# Designing a nanobody against a response regulator

The target is a response regulator from Alphaproteobacteria.

Target sequence: MTDKPSLEGMRVLVVEDEMMVSMLIEDMLADLGCTVVGPASRLDEAIALAKEADLDCAVLDVNLGGQPIFPLADLLRERGAPFAFATGYGDAGLREVDRGSPVLQKPFREGDLARVLGELRAAAA

Starting nanobody, numbered sequentially along the chain: QVQLQESGGGLVQAGGSLRLSCAASGSISGVIYTTWYRQAPGKQREWVATMFSSGNTYYASSVEGRFTLSRDNAKNTVYLQMNSLKPEDTAVYYCNLHDLDGDYWGQGTQVTVSS

Every statement about binding here comes from a prediction, with structures and outcomes alike computed rather than measured.

1. What does N56D do to a binder asparagine in CDR2 that hydrogen bonds to the target's D27? The predicted effect is strongly negative, so the starting design remains the current lead. The variant has no reliable modelled placement, probably because the mutation replaces a hydrogen bond donor with a negative charge beside another aspartate.

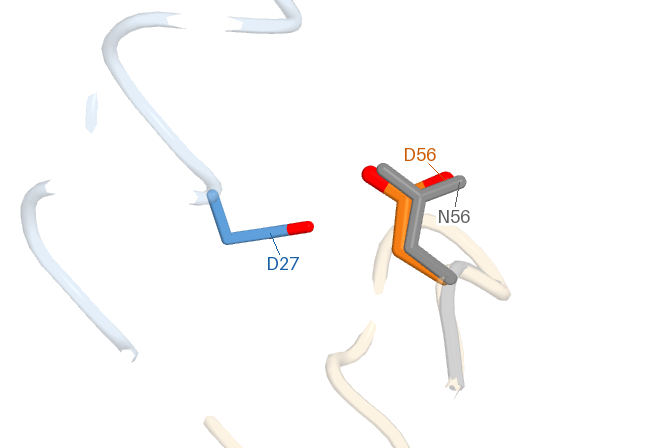
N56D is overlaid on the earlier design's pose, with the old side chain gray, the new one orange and target D27 blue. Each close-up shows one of several predicted models, with close polar atoms joined by dashes; the description keeps to bonds found in a majority of the models.

2. How does T35G/L100D fare, given that the binder's T35 only grazes target M20 and its L100 only grazes target R109? The pair brings a large predicted gain and becomes the current lead. G35 makes no lasting contact, while D100 forms a salt bridge with R109. The binder also reaches that arginine through I32 and a backbone hydrogen bond from G30, and its F52 picks up target M20. Charge pairing is a plausible cause, though neither mutation is tested alone.

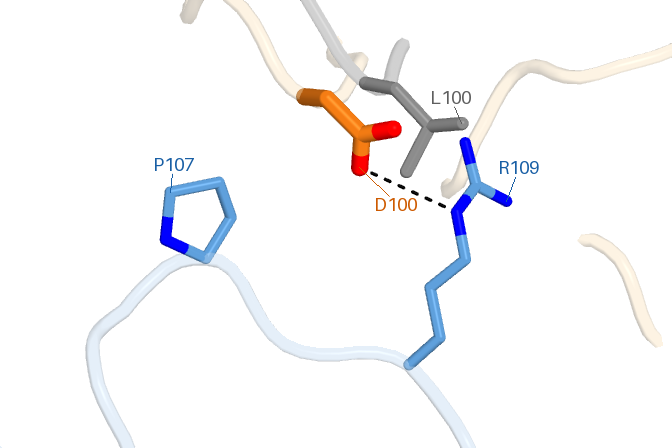
L100D is shown with target P107 and R109.

3. What follows from G30Y/H98E, where the binder's G30 backbone bonds to target R109 and its H98 brushes target P107? A large predicted loss follows. Y30 rests against R109 in place of the hydrogen bond, and E98 finds no steady partner. Binder I32 loses R109, although binder N56 gains a hydrogen bond to target D31. The arrangement around the arginine may be disturbed, but either mutation could be responsible.

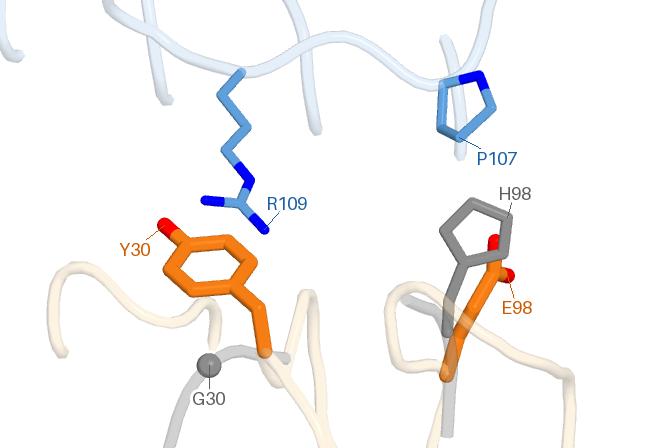
G30Y/H98E is shown with target P107 and R109.

4. Binder Y58 lies against target M23 and D27 and hydrogen bonds to the latter, so what does Y58G do? Its predicted effect is strongly negative. No dependable complex emerges, likely because glycine supplies neither the ring for packing nor the hydroxyl for bonding.

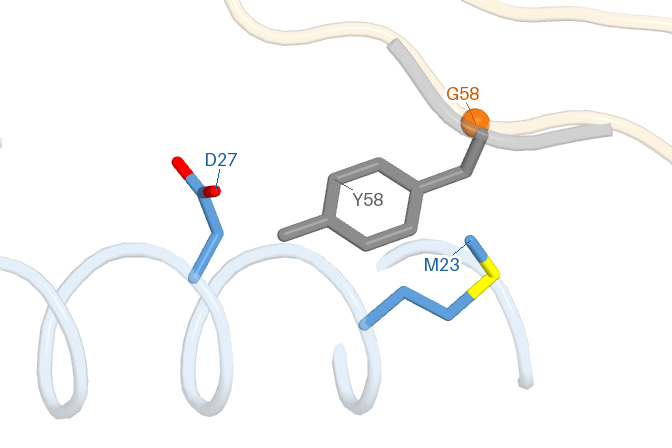
Y58G is overlaid on the earlier design's pose beside target M23 and D27.

5. What happens with Y33W, at a CDR1 tyrosine that sits against target M20 and L24? The predicted effect is positive, and this variant becomes the current lead. W33 keeps both partners, and binder I32 adds a contact with target P107. The larger ring probably covers this hydrophobic part of the helix more fully.

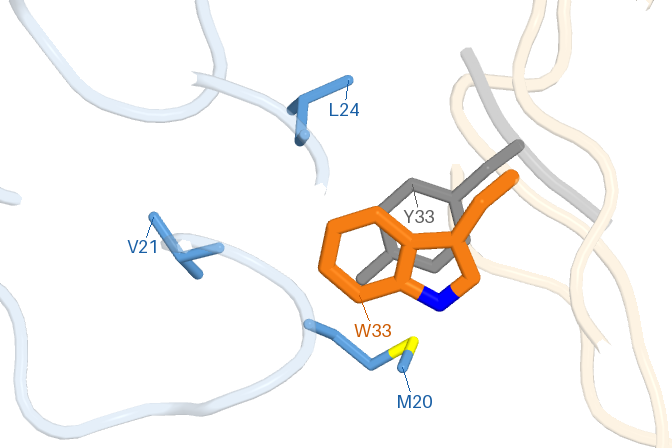
Y33W is shown with target M20, V21 and L24.

6. With that tryptophan resting on target M20 and L24, how does W33A compare? It produces a large predicted loss. The nanobody can no longer be placed with confidence, which suggests that a methyl group is too small to cover the patch.

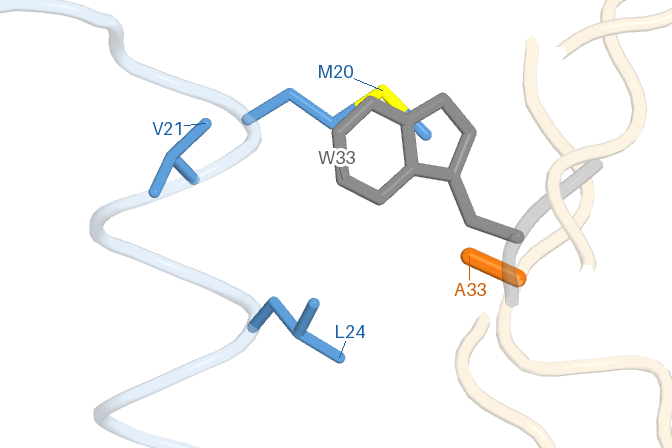
W33A is shown with target M20, V21 and L24.

7. What does F52M change, where the binder's phenylalanine meets target M23, L24 and D27? The predicted effect is strongly negative. M52 touches the same residues, so the contacts alone do not explain the result. A flat, rigid ring may fit here more closely than a flexible chain.

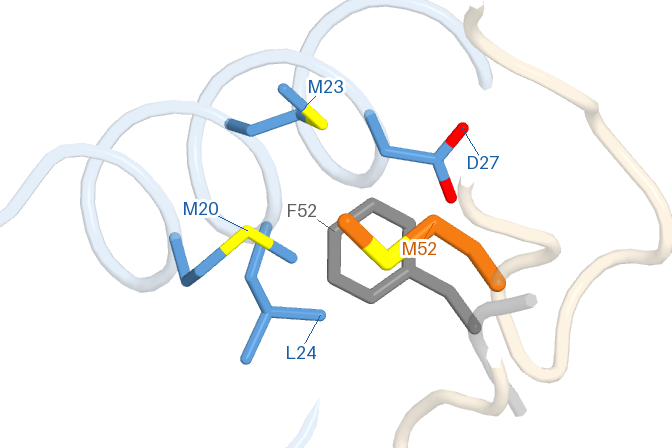
F52M is shown with target M20, M23, L24 and D27.

8. And F52I, which puts a branched side chain in place of the same ring on target M23, L24 and D27? This is also a large predicted loss. The variant has no convincing docked position. Taken with methionine, it suggests that hydrophobicity is not enough at this site and that shape matters.

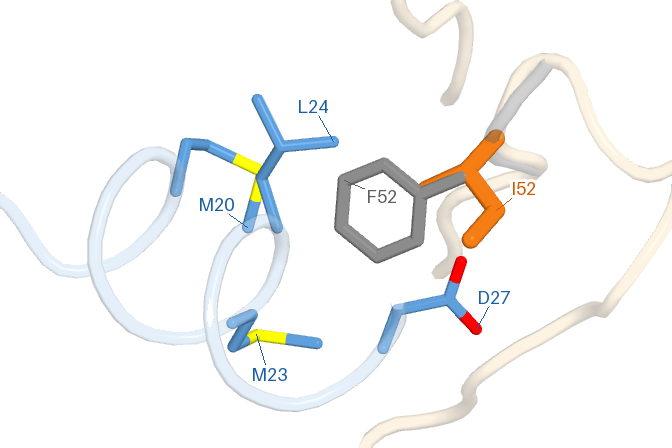
F52I is overlaid on the earlier design's pose beside target M20, M23, L24 and D27.

9. How does W33Y/D99Y do, when binder W33 covers target M20 and L24 and binder D99 has no regular partner? The result is a large predicted loss. Y33 retains only M20, and Y99 makes no steady contact. The binder's G30 loses its bond to target R109, and its I32 leaves target P107. Giving up the tryptophan probably explains some of this, given variant 5, but D99Y may add to it.

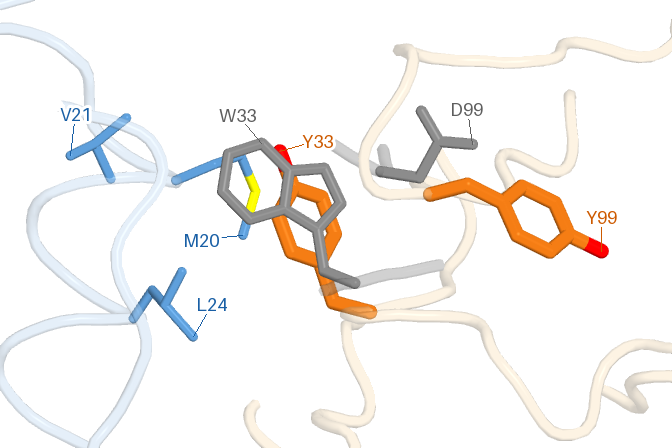
W33Y/D99Y is shown with target M20, V21 and L24.

10. What comes of F52M/Y58R, which replaces the binder's rings at 52, on target M23, L24 and D27, and at 58, on M23 and D27? The predicted effect is strongly negative. M52 keeps its partners, while R58 touches only M23, without the tyrosine's packing or hydrogen bond to D27. F52M is already costly alone, so arginine's share is unclear, but it forms no modelled salt bridge with the nearby aspartate.

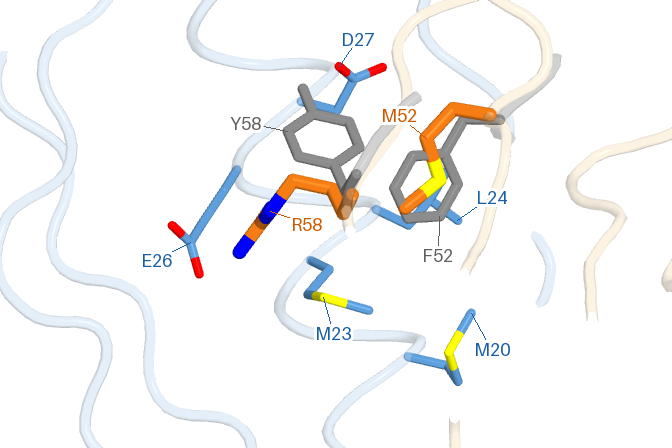
F52M/Y58R is shown with target M20, M23, L24, E26 and D27.

11. Binder F52 contacts target M23, L24 and D27, and binder S54 hydrogen bonds to that aspartate, so where does F52Y/S54K land? It gives a large predicted loss, with no trustworthy arrangement of the complex. The added hydroxyl may crowd the helix, or lysine may be too long to replace serine's bond. The two effects cannot be separated here.

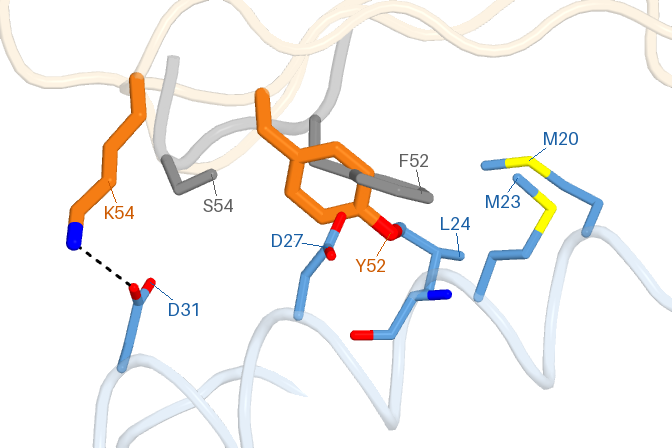
F52Y/S54K is shown with target M20, M23, L24, D27 and D31.

12. What about H98L, at a CDR3 histidine with no consistent target contact in the current lead? It yields a predicted gain and is carried forward. L98 only skims target P107, so direct contacts explain little. Leucine may suit the nonpolar proline, or help settle the binder's own loop.

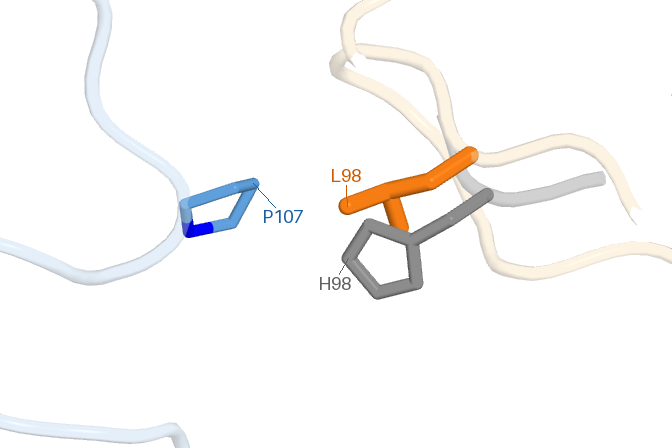
H98L is shown with target P107.

13. Binder W33 now spans target M20, V21 and L24, so what does W33Q do? The predicted effect is strongly negative, and the binding position becomes uncertain. A polar amide is probably a poor substitute for a broad ring on these nonpolar side chains.

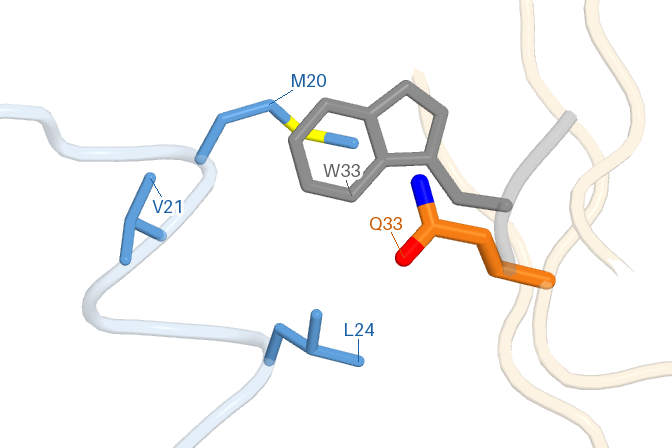
W33Q is shown with target M20, V21 and L24.

14. How does V31Q/I32F compare, where binder V31 lightly touches target R109 and binder I32 nestles against target L24 and P107? It brings a large predicted loss, and no reliable placement is found. Phenylalanine may be too bulky for isoleucine's space, though the glutamine could also unsettle CDR1.

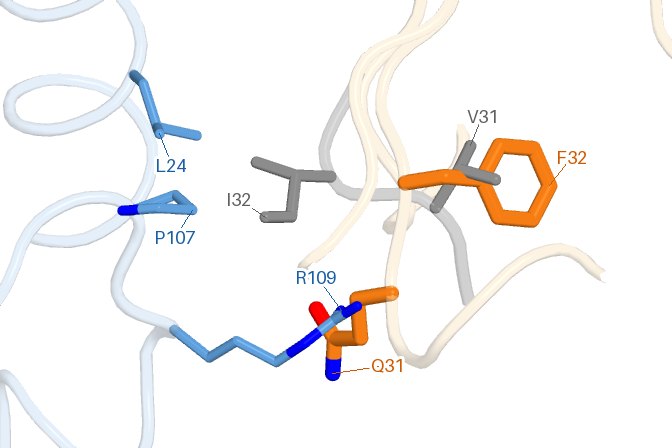
V31Q/I32F is overlaid on the earlier design's pose beside target L24, P107 and R109.

15. What happens when G35T/D100L restores two starting residues, replacing a glycine without a steady partner and an aspartate paired with target R109? The predicted effect is negative, and the current lead stands. The binder's T35, L100 and L98 pack against target M20, R109 and P107, respectively. However, the salt bridge disappears, as do the binder's G30 bond to R109, its I32 contact with P107 and its W47 contact with M20. The new packing apparently does not make up for these losses.

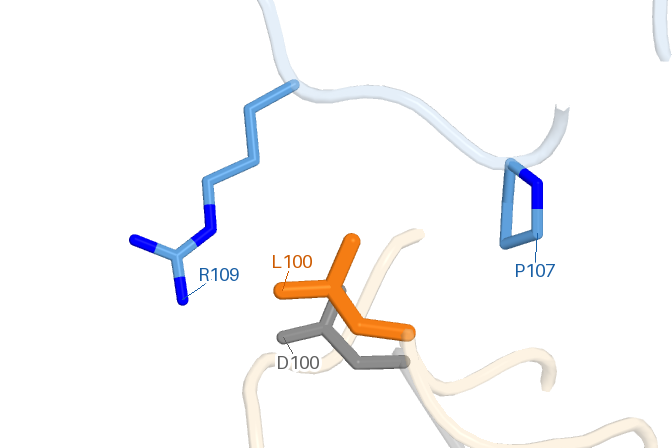
D100L is shown with target P107 and R109.

16. What does W33S/S53N do, with binder W33 lying across target M20, V21 and L24 and binder S53 making no stable contact? A large predicted loss results, and the model cannot place the variant confidently. Removing the ring is the likely cause, in line with the alanine and glutamine variants, although S53N is not tested separately.

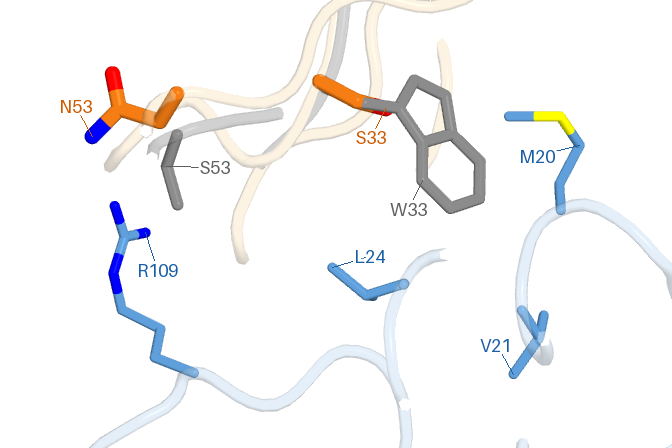
W33S/S53N is shown with target M20, V21, L24 and R109.

The best design overall is variant 12, which carries Y33W/T35G/H98L/L100D. It shows a large predicted gain over the start and has a confidently modelled interface.

Final sequence: QVQLQESGGGLVQAGGSLRLSCAASGSISGVIWTGWYRQAPGKQREWVATMFSSGNTYYASSVEGRFTLSRDNAKNTVYLQMNSLKPEDTAVYYCNLLDDDGDYWGQGTQVTVSS

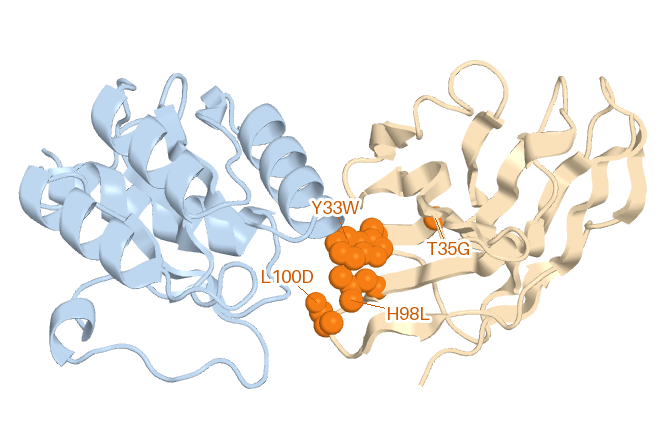
The whole final complex is shown with the target pale blue, the binder pale orange and the side chains that differ from the start as orange spheres.

The predictions favor a binder that covers the target's hydrophobic helix face, formed by M19, M20, V21, M23 and L24, with aromatic side chains. On the binder, that means tryptophan at 33, phenylalanine at 52 and tyrosine at 58, supported by I32, W47 and T50. They also favor neutral hydrogen bond donors around target D27, supplied by binder S54, N56 and Y58. Near the target's P107 and R109, the preferred binder has leucine at 98, a backbone hydrogen bond from G30 and a salt bridge from D100, whose benefit is seen only together with G35.

The predictions argue against small or polar residues at binder position 33, methionine or isoleucine at 52, removing the side chain at 58, and a negative charge at 56 facing target D27.